User: The target is a DUF4760 domain-containing protein from unclassified Polynucleobacter.

Target sequence: MDCNYFTARDWAYLAVSAVTISGGLVAFFWKLRADSKIASYRETIAYIDRHAAELKKGWHKAENQTASAEEIKAFLNRLEQLAGLVNKKAFDNDLVYESFWSYYYYPLQEPKIKVFLEKARINDDAVYSHYLNLANEWSSRISEEETSTSAI

Starting minibinder sequence: DEEAVAREIRREAMDLQYDLVNDIRKVFRRDEERRRRGGGSSSDSDRSIIAAVRRLIARMARFRRALRRFGRRLLKRARRRSRSSSRASQ

Structure prediction before any mutation:
Amino acid sequence: MDCNYFTARDWAYLAVSAVTISGGLVAFFWKLRADSKIASYRETIAYIDRHAAELKKGWHKAENQTASAEEIKAFLNRLEQLAGLVNKKAFDNDLVYESFWSYYYYPLQEPKIKVFLEKARINDDAVYSHYLNLANEWSSRISEEETSTSAI
Amino acid sequence: DEEAVAREIRREAMDLQYDLVNDIRKVFRRDEERRRRGGGSSSDSDRSIIAAVRRLIARMARFRRALRRFGRRLLKRARRRSRSSSRASQ
């Protein structure tokens, strides 16, 4: 039996097999993408459920000028961690933006937080860099949205 | 007065952000209950969940833009009142 050639029937089986496998791979990758998106939403919501009360408390103290240095540190550390998860695509940027953008906008207007950040970053620009990068990205996004809305 | 208006706008924005989270949690809770009752899977359910979450995100984005525009108008009015009061006291 010579195994070095293909009949038309052999080529037809290979073509059908290739189409079937390709279709299965496409369907598999689409399912993985959907599962990944749903997992991202679940993890974002779980994070908020675990941390929302402490974030609200930390911000309330910072806004009222009653936060200790340790409380400001804990507040910013939570937000730095969240920003890192967004940057690594573990959390969905749009969901986190609509859920948390205020925590990346208003604290940067508070003198105690500004001073804390300046002190923490004197010797190392990487400290709180995820927080500051995300705040800058979203500030630009907010500015662009304002311009488009005004045009209408 | 200006700071009081700004603080109130911030509180409203933060409360709306938590409302989005609660609405999305309800989407996931309903899906879990449906599956526990032996409801069908899976591709249609996944697409429905993603579409529902995207609609809630889009709705919040519209509310956020409206709240910011309204807040800027309130702060502008508060600043005009503060300037008028300062001139009157001179």
């Amino acid at each position: 039996m010579d195994c070095n050639y293909f009949t038309a029937r052999d080529w037809a089986y290979l073509a059908v097999s290739a189409v079937t496998i390709s279709g299965g791979l496409v369907a598999f990758f689409w399912k993985l993408r959907a599962d990944s998106k749903i997992a991202s939403y679940r993890e974002t919501i779980a994070y908020i459920d675990r941390h929302a009360a402490e974030l609200k408390k930390g911000w309330h103290k910072a806004e009222n000028q009653t936060a200790s240095a340790e409380e400001i540190k804990a507040f910013l550390n939570r937000l730095e961690q969240l920003a890192g998860l967004v940057n690594k695509k573990a959390f969905d940027n749009d969901l986190v933006y609509e859920s948390f953008w205020s925590y990346y906008y208003y604290p940067l207007q508070e003198p105690k937080i500004k001073v804390f950040l300046e002190k923490a970053r004197i010797n190392d620009d990487a400290v709180y860099s995820h927080y500051l990068n995300l705040a800058n990205e979203w500030s630009s996004r907010i500015s662009e949205e304002e311009t488009s809305t005004s045009a209408i | 007065d200006e700071e009081a208006v700004a603080r109130e706008i911030r509180r409203e924005a933060m409360d709306l952000q938590y409302d989005l989270v609660n609405d999305i949690r309800k989407v996931f809770r309903r899906d879990e209950e449906r599956r526990r009752r032996g409801g069908g899977s899976s591709s249609d359910s996944d697409r429905s969940i993603i579409a529902a979450v995207r609609r809630l995100i889009a709705r919040m984005a519209r509310f956020r833009r409206a709240l910011r525009r309204f807040g800027r108008r309130l702060l502008k009015r508060a600043r005009r009142r503060s300037r008028s009061s300062s001139r009157a006291s001179q």

Advisor: All structures and mutation effects here are computed predictions, not measurements.

User: What happens to predicted binding in the binder's p.Phe28Leu/p.Ala61Val variant?

Advisor: It likely stays put. In the binder's first helix, Leu28 keeps phenylalanine's contacts with target Tyr41 and Arg42 but loses Ile38. In the second, Val61 rests against target Glu98, which alanine only grazes. These small changes may offset each other, and the starting design remains the parent sequence.

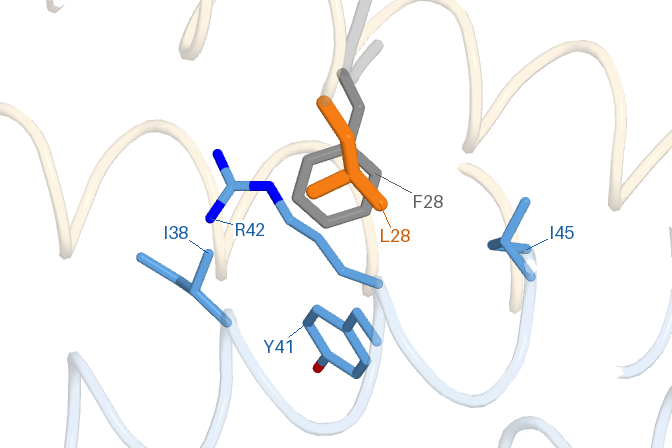
The p.Phe28Leu site, with the old side chain gray, the new one orange, and target Ile38, Tyr41, Arg42 and Ile45 blue. In every panel, a dashed line is a polar contact in that particular model; only those that persist from model to model count as bonds in the text.

User: Is the p.Arg25Glu/p.Arg35Phe/p.Val53Ser/p.Arg68Tyr variant predicted to bind more strongly?

Advisor: No, it is predicted to bind far more weakly, with no reliable placement on the target. In the parent sequence, Arg25 and Arg68 form salt bridges with target Asp49 and Glu146, Val53 touches target Tyr41, and Arg35 has no steady partner. Removing those bridges and putting an acid near Asp49 could both hurt, but the effects cannot be separated.

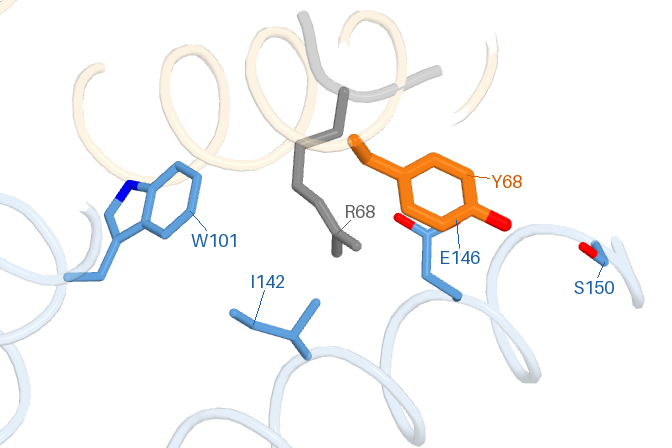
The p.Arg68Tyr mutation overlaid on the parent's pose, near target Trp101, Ile142 and Glu146.

User: Sort p.Gln17Leu/p.Val53Phe into one of three bins: predicted stronger binder, weaker binder, or no change.

Advisor: A much weaker binder in the prediction, with no dependable pose. Binder Gln17 hydrogen-bonds to target Ser102 and the Ser99 backbone, which leucine's side chain cannot do. Phenylalanine at 53 might also crowd target Tyr41.

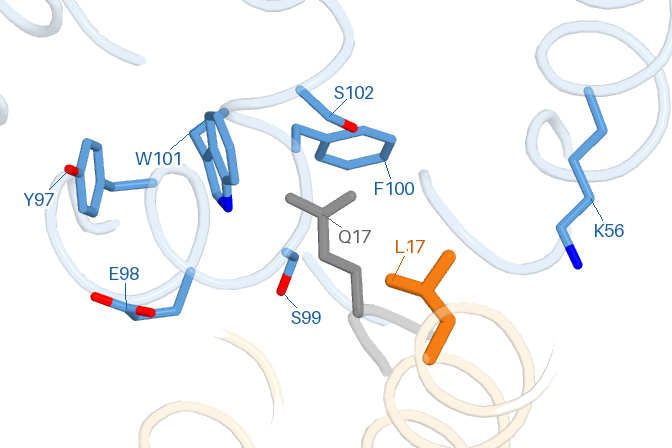
The p.Gln17Leu mutation overlaid on the parent's pose, beside target Tyr97 through Ser102.

User: Any predicted binding benefit from p.Arg25Phe?

Advisor: None. It's a predicted liability. The ring lies against target Asp49 but cannot form arginine's salt bridge, and a nonpolar ring probably suits that charged spot poorly.

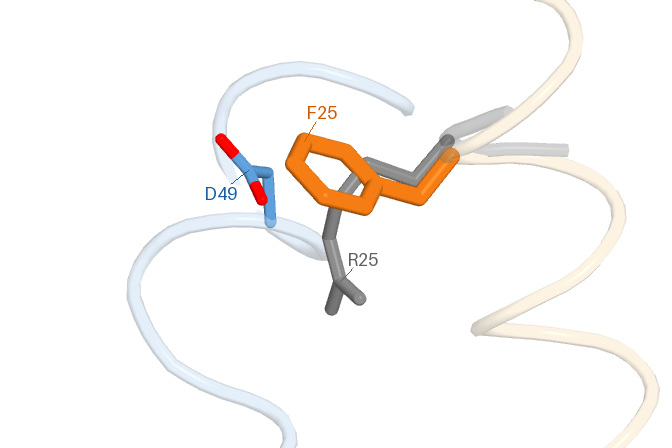
The p.Arg25Phe site beside target Asp49, with the parent overlaid on the new pose.

User: If you tried p.Arg10His/p.Asp31Ser/p.Ile50Val/p.Arg54Pro, what outcome for binding would you anticipate?

Advisor: A large predicted decline, leaving the binder's position uncertain. Binder Arg10 originally pairs with target Glu63, and Ile50 sits against target Ala34, Lys37 and Ile38. Shorter replacements could weaken both patches. Binder Asp31 and Arg54 make little contact, but proline at 54 could disrupt the second helix. No single cause is isolated.

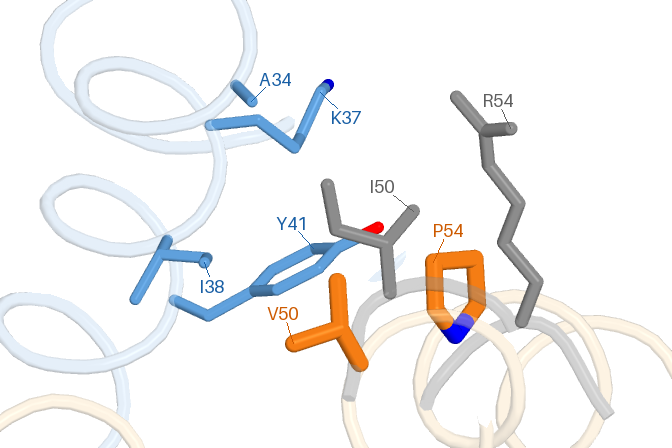
The p.Ile50Val/p.Arg54Pro mutations overlaid on the parent's pose, near target Ala34, Lys37, Ile38 and Tyr41.

User: What happens to modelled binding with p.Arg69Ser?

Advisor: It likely stays put. Binder Arg69 only brushes target Thr149, and serine has no steady contact, so little seems to be at stake. The parent sequence stands.

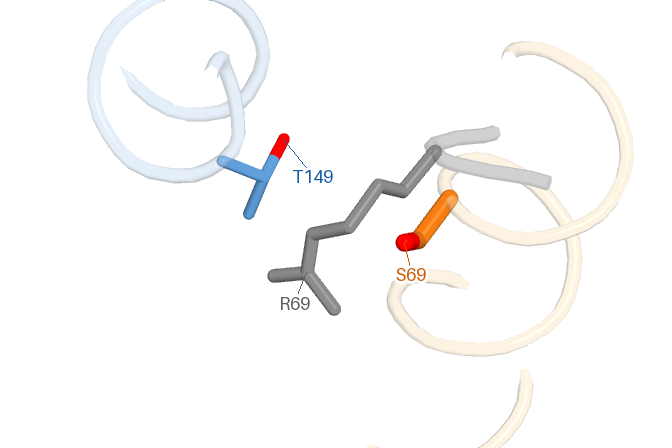
The p.Arg69Ser site with target Thr149.

User: Is p.Val53Asp/p.Arg64Phe predicted to bind more strongly?

Advisor: No, predicted binding is far weaker, and no trustworthy pose emerges. Binder Arg64 forms salt bridges with target Glu98 and Glu145, which phenylalanine cannot replace. Aspartate at 53 introduces a charge where valine meets the ring of target Tyr41. Either could be costly.

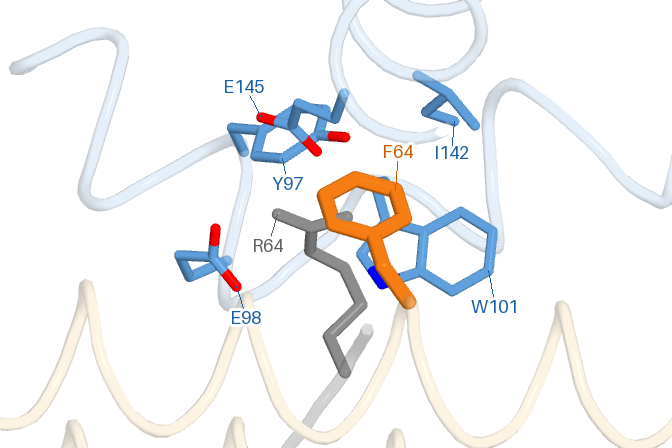
The p.Arg64Phe mutation overlaid on the parent's pose, near target Tyr97, Glu98, Trp101 and Glu145.

User: Where does the prediction put p.Tyr18Trp/p.Ile24Lys: stronger binder, weaker binder, or no change?

Advisor: A far weaker predicted binder, without a settled pose. Binder Tyr18 lies against target Ile48 and Ala52, and binder Ile24 against target Ile45. Tryptophan may be too bulky, or lysine's charge may be unwelcome on this hydrophobic stretch of target helix.

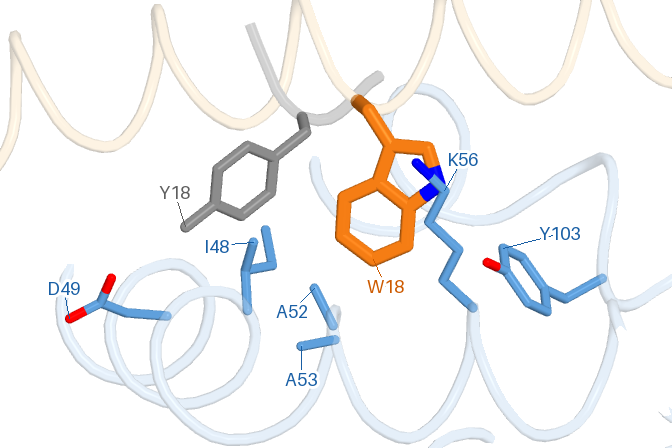
The p.Tyr18Trp site with target Ile48, Ala52, Lys56 and Tyr103.

User: Any expected binding benefit from p.Met14Phe?

Advisor: Yes, a large predicted benefit. In the binder's first helix, Phe14 touches the same target residues as methionine: Trp59, Ser102 and Tyr103. A rigid ring plausibly fills this aromatic site better than a flexible chain. This variant becomes the parent sequence.

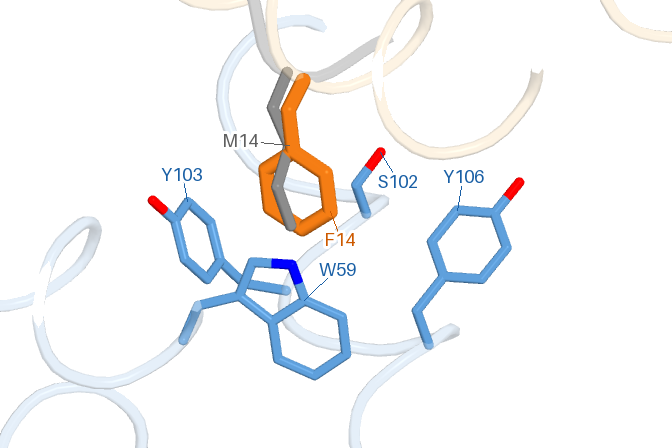
The p.Met14Phe site with target Trp59, Ser102, Tyr103 and Tyr106.

User: What would you anticipate for binding with p.Leu20Phe/p.Val21Arg/p.Ile57Leu/p.Arg69Gln?

Advisor: A predicted improvement. Binder Phe20 keeps leucine's contact with target Glu98 and adds Leu95 and Ser99. Binder Arg21 retains target Ile48, reaches Ser99 and Phe100, and hydrogen-bonds to the Ser99 backbone. Position 57 shifts from target Leu95 to Asp94 and Glu98, while binder Gln69 only skims target Thr149. Broader coverage by positions 20 and 21 may explain the gain, though neither is tested alone. All four mutations join the parent sequence.

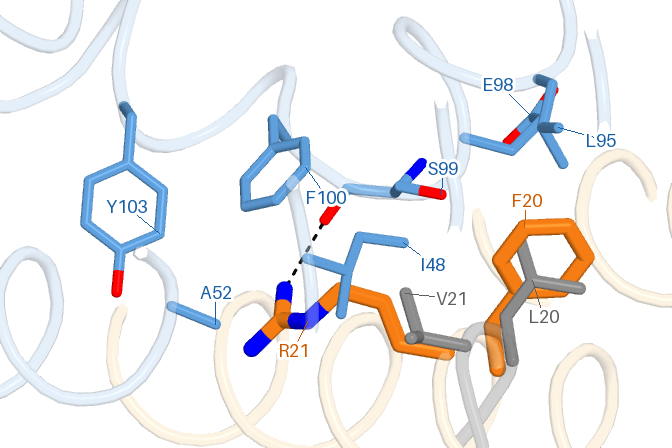
The p.Leu20Phe/p.Val21Arg sites with target Ile48, Leu95, Glu98, Ser99 and Phe100.

User: What happens to predicted binding in the p.Ala6Leu variant?

Advisor: It likely stays where it is. Neither side chain at this early position in the first helix makes steady target contact, and the mutation is not kept.

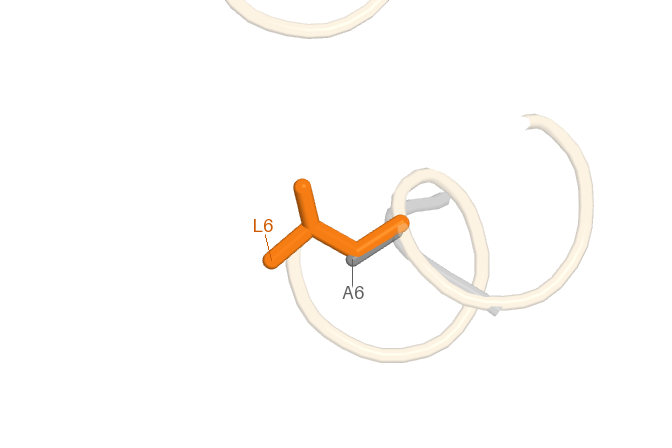
The p.Ala6Leu site, with no target residue near enough to draw.

User: Is p.Ile24Val predicted to bind more strongly?

Advisor: No, it appears comparable in the prediction. Valine keeps isoleucine's contacts with target Ile45 and Leu95, suggesting that a slightly smaller hydrophobic side chain suffices. The parent sequence retains Ile24.

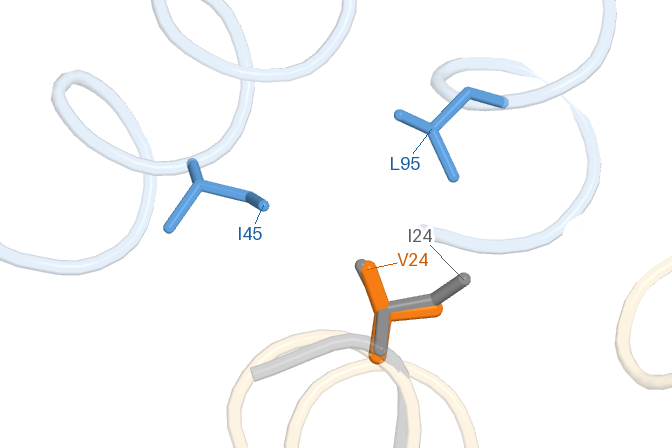
The p.Ile24Val site with target Ile45 and Leu95.

User: Sort p.Arg25Met/p.Arg47Glu by predicted binding: stronger, weaker, or no change.

Advisor: No change is predicted. Binder Met25 gives up the salt bridge to target Asp49 and touches Ile48 instead, while position 47 only grazes target Trp30 with either charge. The bridge therefore seems dispensable here, perhaps because flexible methionine finds compensating contact that phenylalanine does not. Neither mutation is carried forward.

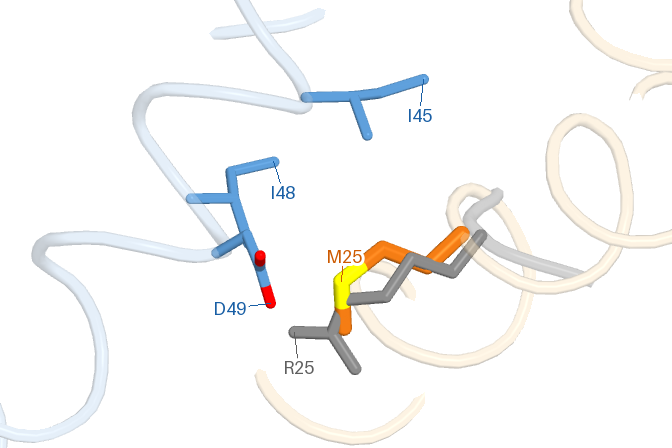
The p.Arg25Met site with target Ile45, Ile48 and Asp49.

User: Any modelled binding benefit from p.Gln17Glu/p.Ile49Phe?

Advisor: Yes, a predicted benefit. Binder Glu17 keeps hydrogen bonds to target Ser102 and the backbone of Trp101 and Ser102, though it loses the one to Phe100. A carboxylate may accept bonds from backbone NH groups especially well. In the second helix, Ile49 hardly reaches target Arg42, whereas Phe49 settles against target Ile38 and Tyr41. Either mutation could drive this round's gain, and both enter the parent sequence.

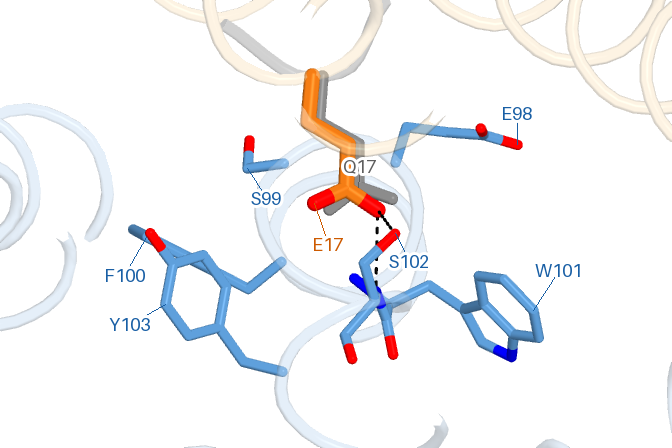
The p.Gln17Glu site with target Glu98 through Tyr103.

User: If you tried p.Asp46Tyr/p.Phe49Tyr, what would you expect for binding?

Advisor: A steep predicted decline, with no reliable bound arrangement. Binder Asp46 touches target Ile38 and sits near the like-charged Asp35, yet any relief from removing that charge is apparently outweighed. Tyrosine may be too large at 46, or the added hydroxyl at 49 may fit poorly against target Ile38 and Tyr41. Both mutations are dropped.

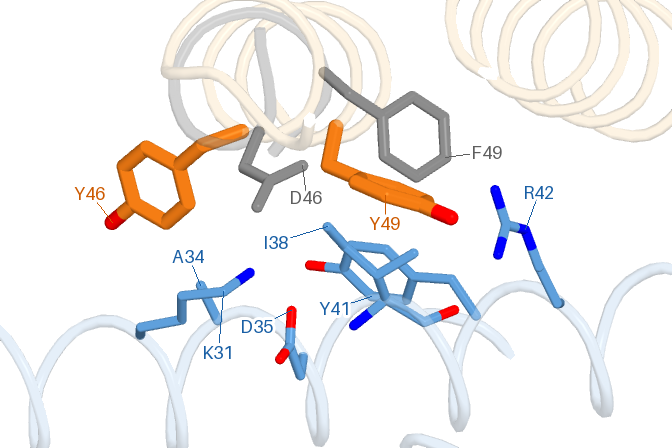
The p.Asp46Tyr/p.Phe49Tyr mutations overlaid on the parent's pose, near target Asp35, Ile38, Tyr41 and Arg42.

User: What happens to computed binding with p.Lys76Arg?

Advisor: It likely stays put. This second-helix position keeps its charge and has no steady target contact either way, so the parent sequence is unchanged.

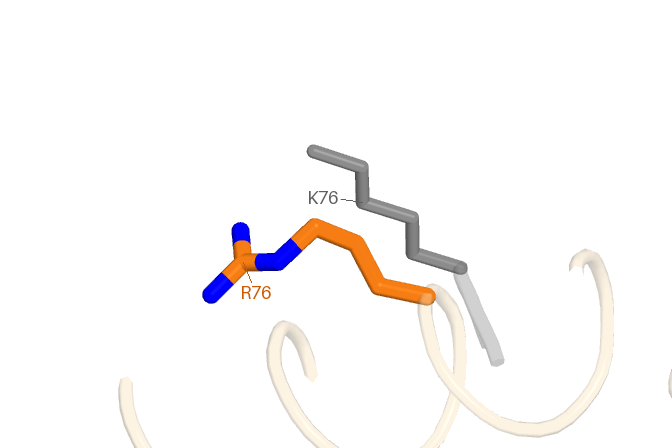
The p.Lys76Arg site, with no target residue close enough to show.

User: Which design comes out best overall?

Advisor: The one carrying p.Met14Phe/p.Gln17Glu/p.Leu20Phe/p.Val21Arg/p.Ile49Phe/p.Ile57Leu/p.Arg69Gln. It is predicted to bind far better than the starting design, with a confidently modelled interface.

Final sequence: DEEAVAREIRREAFDLEYDFRNDIRKVFRRDEERRRRGGGSSSDSDRSFIAAVRRLLARMARFRRALRQFGRRLLKRARRRSRSSSRASQ

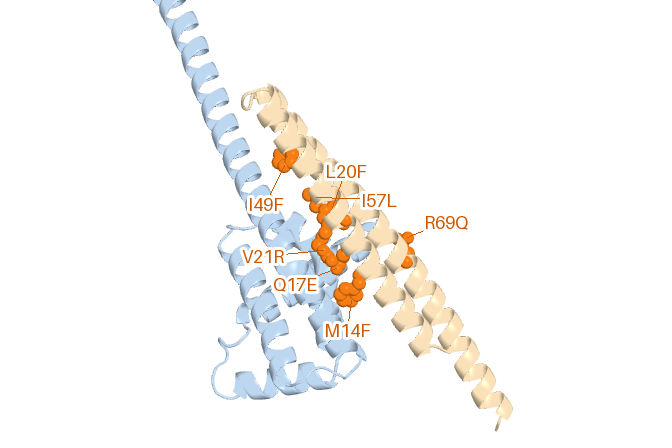
The whole final complex, with the target pale blue, the binder pale orange, and side chains that differ from the start as orange spheres.

User: What does this target want from a binder?

Advisor: The predictions most clearly favor phenylalanine at binder position 14, against target Trp59, Tyr103 and Tyr106. Further along the first helix, they favor a hydrogen-bond acceptor such as glutamate at 17, phenylalanine at 20 and arginine at 21, together covering the target from Leu95 to Ser102. Those preferences come from combined mutations. Position 24 accepts isoleucine or valine against target Ile45.

On the second helix, the favored design sets hydrophobic Phe49, Ile50 and Val53 against the target patch around Ile38 and Tyr41, and binder Leu57 against target Leu95. Binder arginines at 10, 25, 64 and 72 pair with target Glu63, Asp49, Glu98 and Glu146, respectively, although methionine appears tolerable at 25.

The predictions argue against phenylalanine at 25. Less certainly, since these come in combinations, they discourage leucine at 17, lysine at 24, tyrosines at 46 and 49, proline within the second helix, and replacing Val53 or Arg64. Mutations at peripheral positions 6, 69 and 76 offer no predicted gain on their own.